# Substitutions in a nanobody against a phage tail assembly protein

The target was a phage tail assembly protein from Endozoicomonas.

Target sequence: MSEAETYPTYQAISIQLEAPRELDNKPLSELTMRPPTTSDVVIAQSQAQNPIHKDVLLYANLTNTTEDFIQSLAFYDFKQLERAFDTFMCRVSEHVDRRALFLPKPSAATASGN

Starting nanobody, numbered sequentially along the chain: EVQLVESGGGLVQAGDSLRLSCTASGRIFSNYQIAWFRQAPGKEREFVSVINWKDGRTDYADSVRGRFSISADSAKNTVYLQMNSLKPEDTAVYYCAVRIFRSDTLQTSESRYQHWGQGTQVTVSS

A model of the two together, with the target as the first chain:
């Protein structure tokens, strides 16, 4: 039985920016980080001049943005990308649980039958 | 780090053909996209053509579609732009660029490319 047919998978994570920025003259308040592959990490390492530059390239690649955009982020937002990336180092079940923490949620007192 | 060198530019007459080459050095990964952009005097740099290194998919700007053809020779780490039926409007500096980020779609915006050649001049006289 294929794991892809019956089991949860690594899924993209949506990151709400605390300090929105423009990319290509369009406002962005949300980034989407796709699940990384080992190749994504290898490419970033091969092009980077130092460890922090590696992370900038990697996050730009995974969010489909640019190096300049990632460098312009408020540091809290950069750390949000780091936390999103860390969920992909967990087993799939824990990734799913941690991913839910990035989603906007209704108030617990007023949640509807969704 | 990838370095790109363009060659093959020159002066030609309208209706002529010309082939540009873009030779890459350094590490090449199968997911790279290699593109040609051009900049005419007084104009912004514009997309011309792109090829995906792995699967050979291509795209073209409408102004060159049917006249220009992009191809790759992986053994020589080289991308070619065959330019046929040249017009004075094709006069520009032609740049080769590489995108090292993974993407499902071919990218046509210059901001999406990480490494650039120095350019080669193409001049088409009437």
């Amino acid at each position: 039985m294929s794991e892809a047919e019956t089991y949860p998978t690594y899924q993209a994570i949506s990151i709400q920016l605390e300090a929105p920025r423009e990319l290509d003259n369009k406002p962005l308040s949300e980034l989407t980080m796709r699940p990384p592959t080992t190749s994504d990490v290898v490419i970033a390492q091969s092009q980077a001049q130092n460890p922090i530059h590696k992370d900038v390239l990697l996050y730009a690649n995974l969010t489909n943005t640019t190096e300049d955009f990632i460098q312009s982020l408020a540091f809290y937002d950069f750390k949000q990308l780091e936390r999103a990336f860390d969920t992909f180092m967990c087993r799939v079940s824990e990734h799913v649980d941690r991913r839910a923490l990035f989603l906007p949620k209704p108030s617990a007192a007023t949640a509807s039958g969704n | 780090e990838v370095q790109l060198v363009e060659s093959g530019g020159g002066l030609v007459q309208a209706g002529d053909s010309l082939r540009l080459s873009c030779t890459a050095s350094g590490r090449i990964f199968s997911n790279y996209q290699i593109a040609w952009f051009r900049q005419a005097p007084g104009k912004e740099r514009e997309f011309v053509s792109v090829i995906n290194w792995k699967d050979g998919r291509t795209d073209y700007a409408d102004s060159v579609r049917g006249r220009f053809s992009i191809s790759a020779d992986s053994a020589k780490n080289t991308v070619y732009l065959q330019m046929n039926s040249l017009k004075p409007e094709d006069t520009a500096v032609y740049y080769c660029a590489v995108r090292i980020f993974r993407s499902d779609t071919l990218q046509t915006s210059e901001s999406r490319y990480q490494h650039w050649g120095q350019g080669t001049q193409v001049t088409v006289s009437s």

All structures and binding effects described here were computed rather than measured.

1. S111N gave a higher predicted affinity than the starting design. At this position in the binder's CDR3 loop, serine and asparagine both hydrogen-bonded to target D24. The longer amide side chain may have met the carboxylate with better geometry. The variant became the running best.

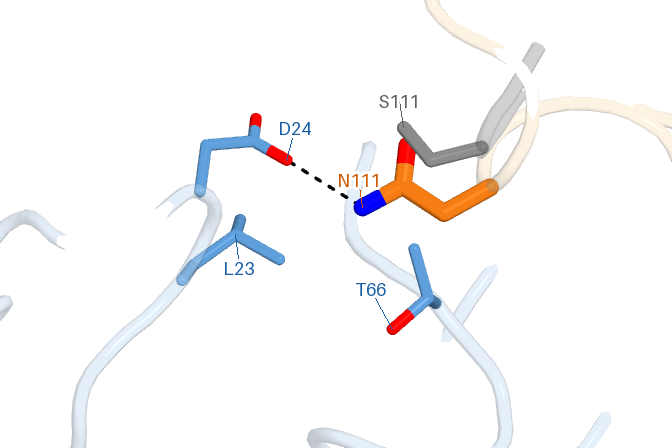
S111N beside target L23, D24 and T66, with the old side chain in gray, the new one in orange and target residues in blue. Here and below, any dashes link polar atoms that lie close in one sampled model; the text goes by what most predictions agree on, which may be fewer bonds.

2. S30Y+W53I ranked worse and was dropped. Neither S30 in CDR1 nor W53 in CDR2 had made steady contact with the target, and the variant could not be placed reliably, so the contacts did not explain the loss.

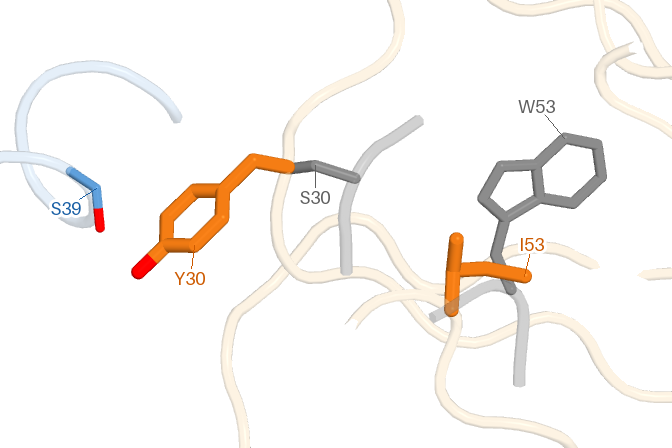
S30Y+W53I, shown with target S39.

3. S30Y+S109R left predicted affinity about unchanged. Binder position 30 still had no steady partner. In CDR3, R109 lay against target D24 and formed a salt bridge that serine could not, while binder R112 lost its hydrogen bond to the backbone of target N64. These changes may have offset each other, and neither substitution was kept.

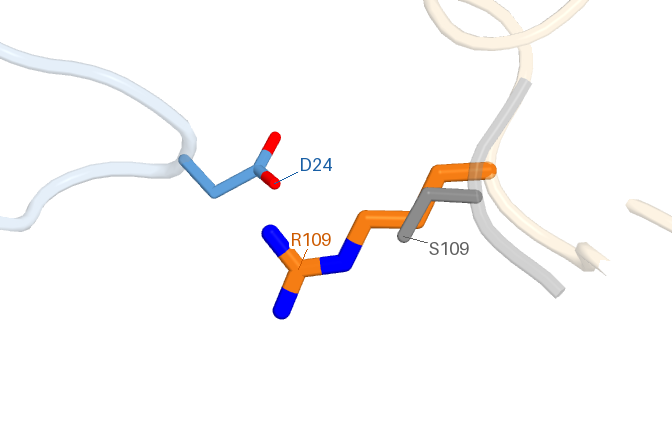
S109R, shown with target D24.

4. F101Q+R102Q produced a large predicted loss. In the running best, CDR3 residue F101 rested on target L57, A60 and N61. Its neighbour R102 formed a salt bridge with target D40, hydrogen-bonded through its backbone to target N61, and lay against target R34 despite their like charges. The variant had no reliable binding mode, plausibly because the glutamines supplied neither a hydrophobic ring nor a positive charge.

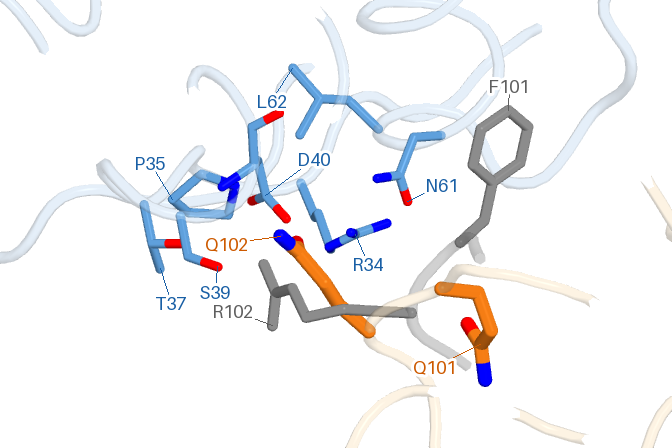
F101Q+R102Q overlaid on the earlier design's pose, with target residues including R34, D40 and N61.

5. With W53I+I100Y, predicted affinity rose, and both substitutions were carried forward. Binder position 53 made no steady contact before or after. In CDR3, Y100 sat against target I43 and Q47, as isoleucine had. Its broad ring may have covered those side chains more fully, although the gain could not be assigned to either substitution alone.

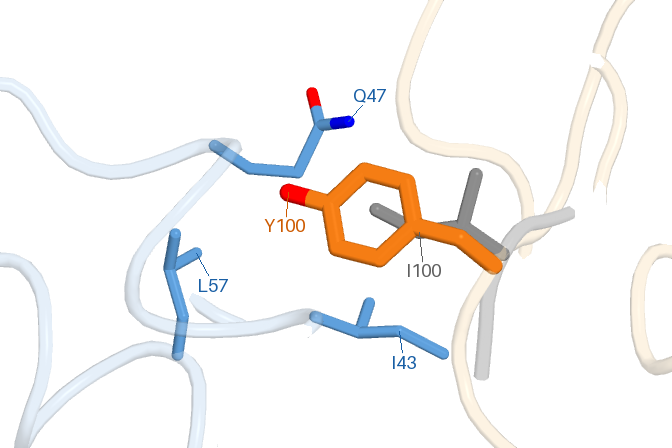
I100Y beside target I43, Q47 and L57.

6. R99P ranked far worse than the running best. R99 in CDR3 had hydrogen-bonded to target N64, and no dependable complex was obtained with proline. Proline cannot donate such a bond and also restricts the backbone, so it may have distorted the loop just ahead of binder Y100, F101 and R102.

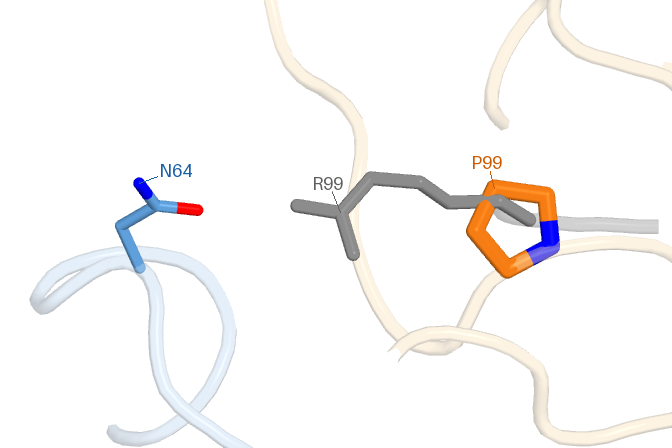
R99P overlaid on the earlier design's pose, with target N64.

7. S103R+N111Y was expected to reduce affinity greatly. Within CDR3, S103 had only grazed target N64, whereas N111 had hydrogen-bonded to target D24. The variant's placement was uncertain. Both new side chains were much bulkier, so crowding at either site or loss of the bond to target D24 could have been responsible.

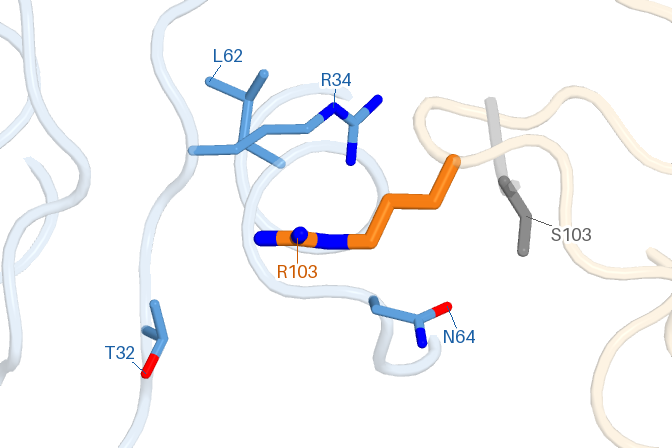
S103R overlaid on the earlier design's pose, with target T32, R34, L62 and N64.

8. Predicted affinity fell sharply with Y100H+F101S. The binder's adjacent aromatic residues had together covered target I43, Q47, L57, A60 and N61, and the variant found no convincing position on the target. Histidine is smaller and more polar than tyrosine, and serine has no ring, so much of the nonpolar contact with these helical residues was probably lost.

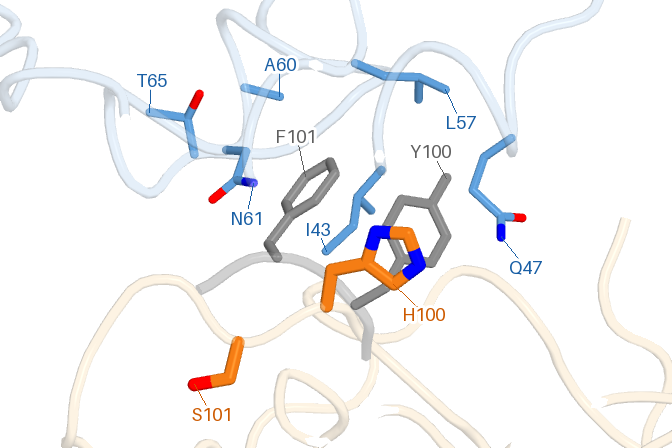
Y100H+F101S overlaid on the earlier design's pose, with target residues including I43, Q47, L57 and A60.

9. F101Y+R102G gave a far lower predicted affinity, with no trustworthy bound arrangement. Tyrosine added a hydroxyl to the ring that had met target L57 and A60. Glycine removed the charge that had paired with target D40 and probably loosened the loop. The pairing left open whether tyrosine alone would be tolerated.

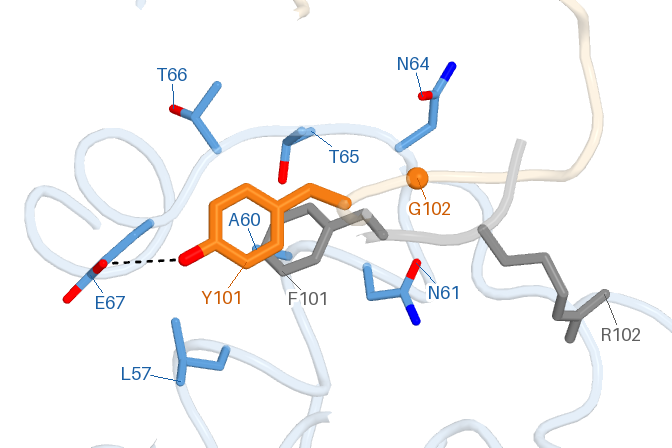
F101Y+R102G, shown with target residues including L57, A60, N61 and N64.

10. R102W alone caused a large predicted loss. The complex could not be modelled with confidence. Tryptophan offers ample surface but cannot replace arginine's salt bridge to target D40, and its rigid ring may have fitted poorly beside target R34. Bulk alone appeared insufficient at this position.

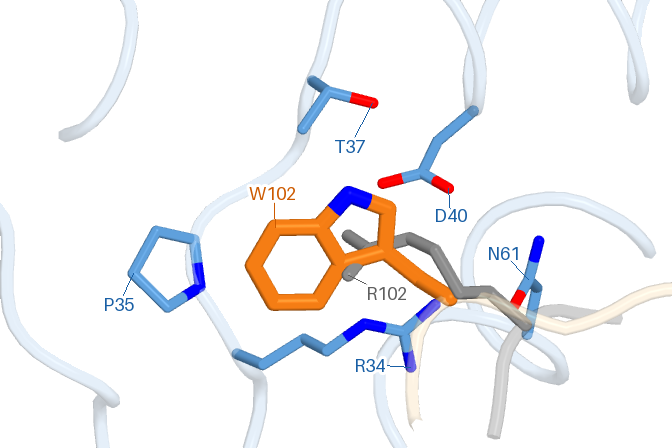
R102W overlaid on the earlier design's pose, with target residues including R34, D40 and N61.

11. S109R+H115R ranked better and became the running best. Binder R109 again formed a salt bridge with target D24. Further along CDR3, H115 had hydrogen-bonded to target Q47, and R115 now bonded to that residue's backbone. Elsewhere, binder R102 gained a hydrogen bond to the backbone of target P35 and close contact with target D40, and binder N111 settled against target T66. Binder R112 again lost its bond to the backbone of target N64. Because S109R had brought no net gain in variant 3, H115R may have contributed, but neither was tested alone.

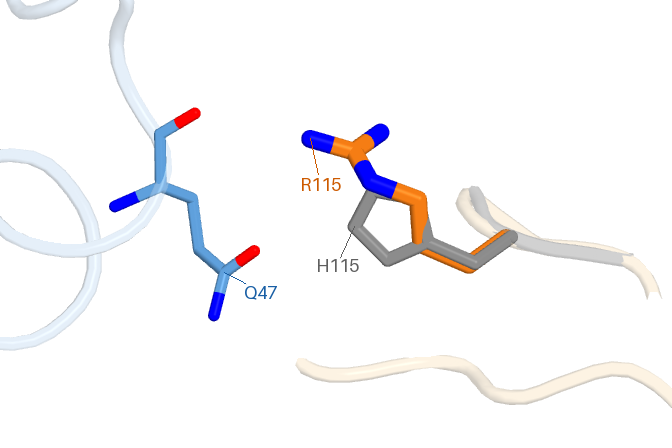
H115R, shown with target Q47.

12. R102H lowered predicted affinity. Histidine kept the contact with target R34, and its backbone still bonded to target N61. It lost the salt bridge and packing with target D40, along with the hydrogen bond to the backbone of target P35. This suggested that arginine's reach and charge mattered, since histidine is shorter and mostly neutral.

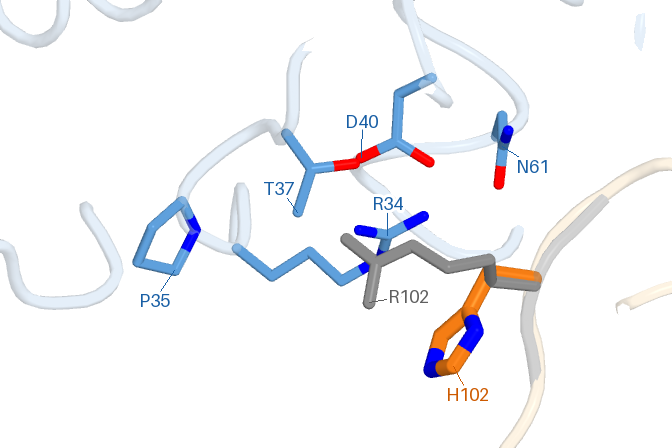
R102H beside target R34, P35, T37, D40 and N61.

13. F101W ranked far worse. Tryptophan retained the contacts with target L57, A60 and N61 and even added a hydrogen bond to target Q47. However, binder Y100 lost contact with target I43, and the backbone of binder R102 no longer bonded to target N61. The larger ring seemed to displace its neighbours, at a cost that the new bond did not repay.

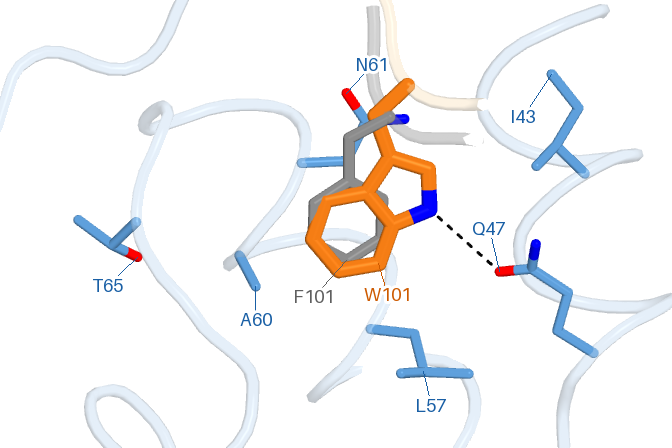
F101W among target residues including I43, Q47, L57, A60 and N61.

14. For F101L+R115L, predicted affinity was much lower, and no binding mode was well defined. Leucine kept binder position 101 hydrophobic but lacked the flat ring that had met target L57, A60 and N61. At binder position 115, its side chain could not hydrogen-bond to the backbone of target Q47. Either change could have driven the loss.

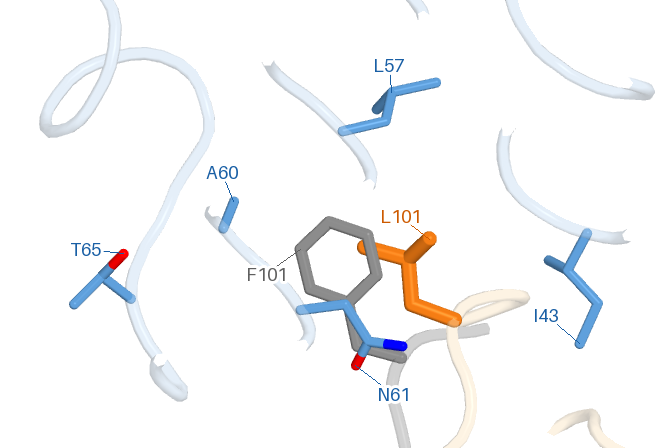
F101L beside target I43, L57, A60, N61 and T65.

15. R102H+R112K led to a steep fall in predicted affinity. These CDR3 arginines had formed salt bridges with target D40 and D24, respectively, and the variant could not be positioned reliably. The loss exceeded that of R102H alone, suggesting that, in this background, lysine's charge did not make up for arginine's reach and broader hydrogen-bonding group.

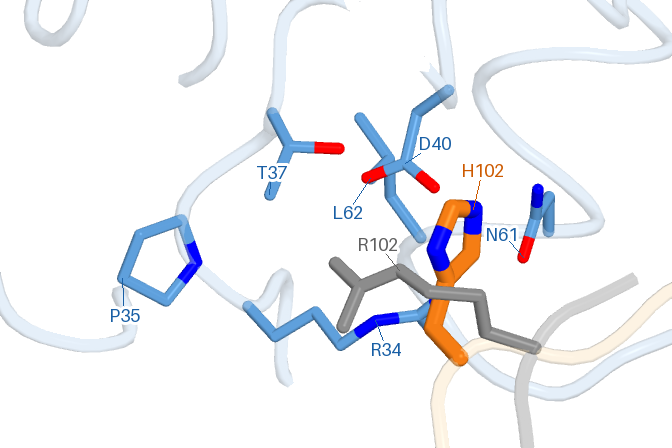
R102H overlaid on the earlier design's pose, with target residues including R34, P35 and D40.

16. R99K was expected to reduce affinity. Arginine had hydrogen-bonded to target N64, whereas lysine made no lasting contact with the target. Since the positive charge was preserved, the loss pointed to the length or shape of the arginine side chain.

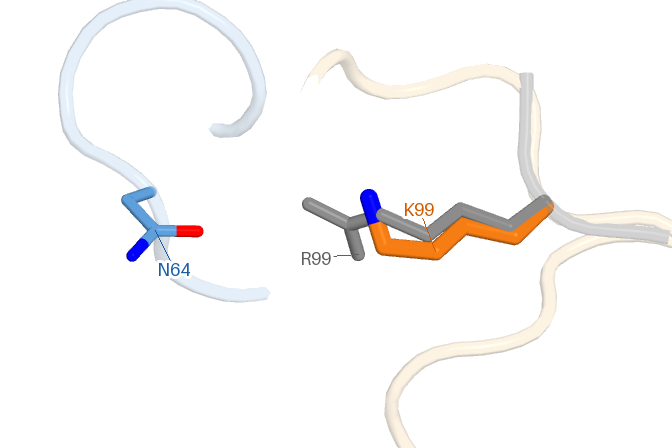
R99K, shown with target N64.

17. R27Y+S30Y yielded a predicted gain, and both CDR1 substitutions were kept. Binder R27 had lacked a steady partner, while Y27 lightly brushed target S46 and Q47. Binder position 30 made no steady contact with either side chain. So marginal a change in contacts did not clearly explain the gain.

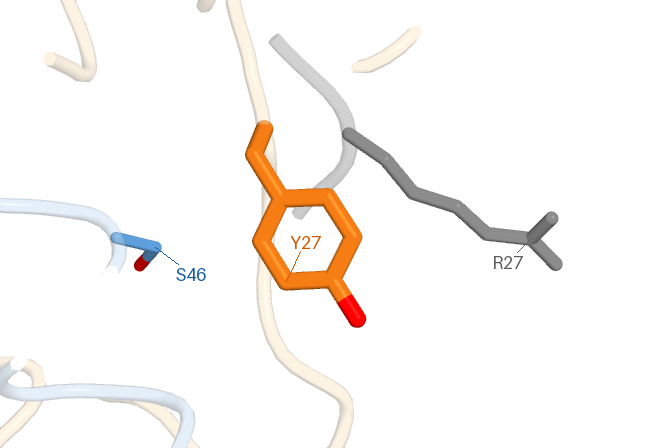
R27Y near target S46, with the old binder overlaid on the new pose.

18. Y100L+F101R ranked far below the running best and gave no credible complex. Leucine removed the ring that had covered target I43 and Q47, while arginine brought a charge to the position facing target L57 and A60. Burying that charge against nonpolar side chains would probably be costly, although its effect was not isolated.

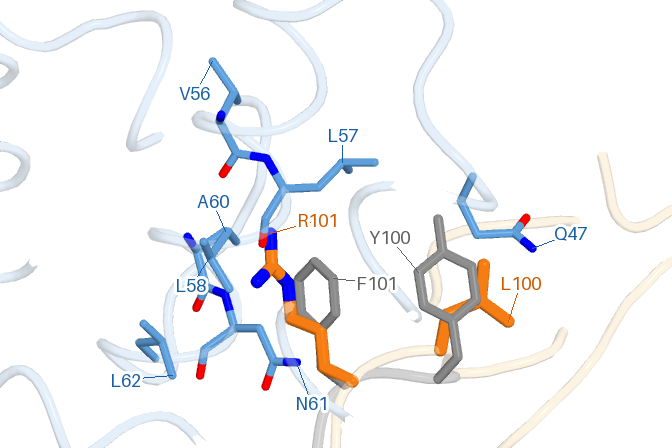
Y100L+F101R overlaid on the earlier design's pose, with target residues including Q47, L57, A60 and N61.

19. F29I+F101I brought a large predicted loss. F29 in CDR1 had rested against target I43 and Q47, and binder F101 against target L57, A60 and N61. The variant's bound position was unresolved. Isoleucine preserved hydrophobicity, so ring size or shape seemed to matter at one or both sites.

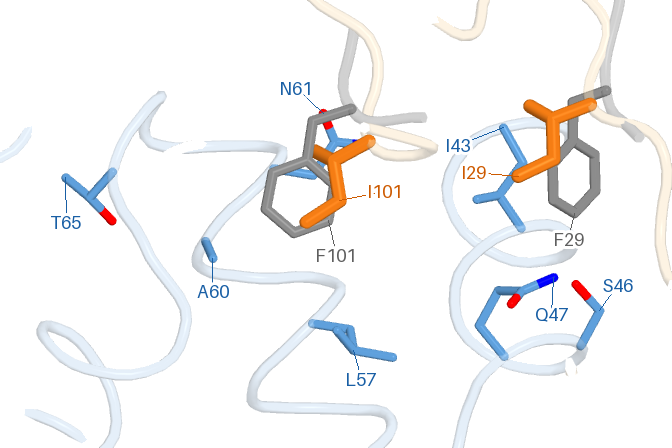
F29I+F101I among target residues including I43, Q47, L57 and A60.

The best design overall was variant 17, which carried R27Y+S30Y+W53I+I100Y+S109R+S111N+H115R. It ranked far better than the starting nanobody, and its interface was predicted with moderate confidence.

Final sequence: EVQLVESGGGLVQAGDSLRLSCTASGYIFYNYQIAWFRQAPGKEREFVSVINIKDGRTDYADSVRGRFSISADSAKNTVYLQMNSLKPEDTAVYYCAVRYFRSDTLQTRENRYQRWGQGTQVTVSS

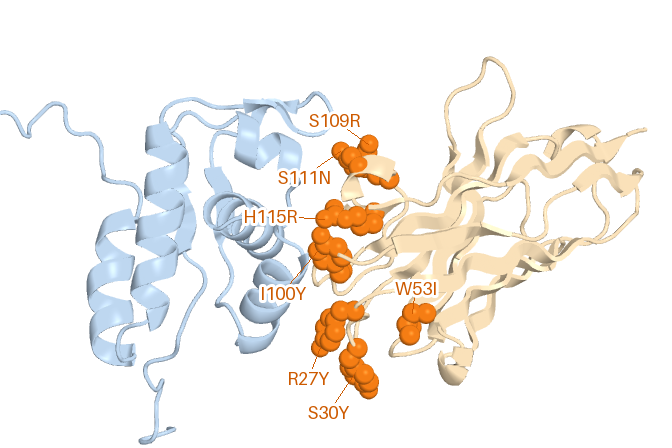
The whole final complex, with the target in pale blue, the binder in pale orange and side chains that differ from the start as orange spheres.

Against this target, the predictions favored an interface carried mainly by CDR3, with aromatic side chains on the target's helices. Binder F101 covered target L57, A60 and N61, while binder F29 and Y100 covered target I43 and Q47. Every variant that replaced F101 ranked far worse, although only tryptophan was tested alone. Target Q47 also hydrogen-bonded with binder R115 and with the backbone of binder framework residue V2.

Around these rings, the predictions favored arginines and hydrogen-bond donors facing the target's acidic residues. Binder R102 paired with target D40, and binder R109, N111 and R112 gathered at target D24. Arginine was also preferred at binder position 99, although its bond to target N64 was not among the final design's contacts.

The predictions disfavored a larger ring at binder position 101, loss of arginine at 102, and proline or lysine at 99. Paired substitutions also argued, less directly, against nonaromatic residues at 101, added bulk at 103 and 111, and lysine at 112.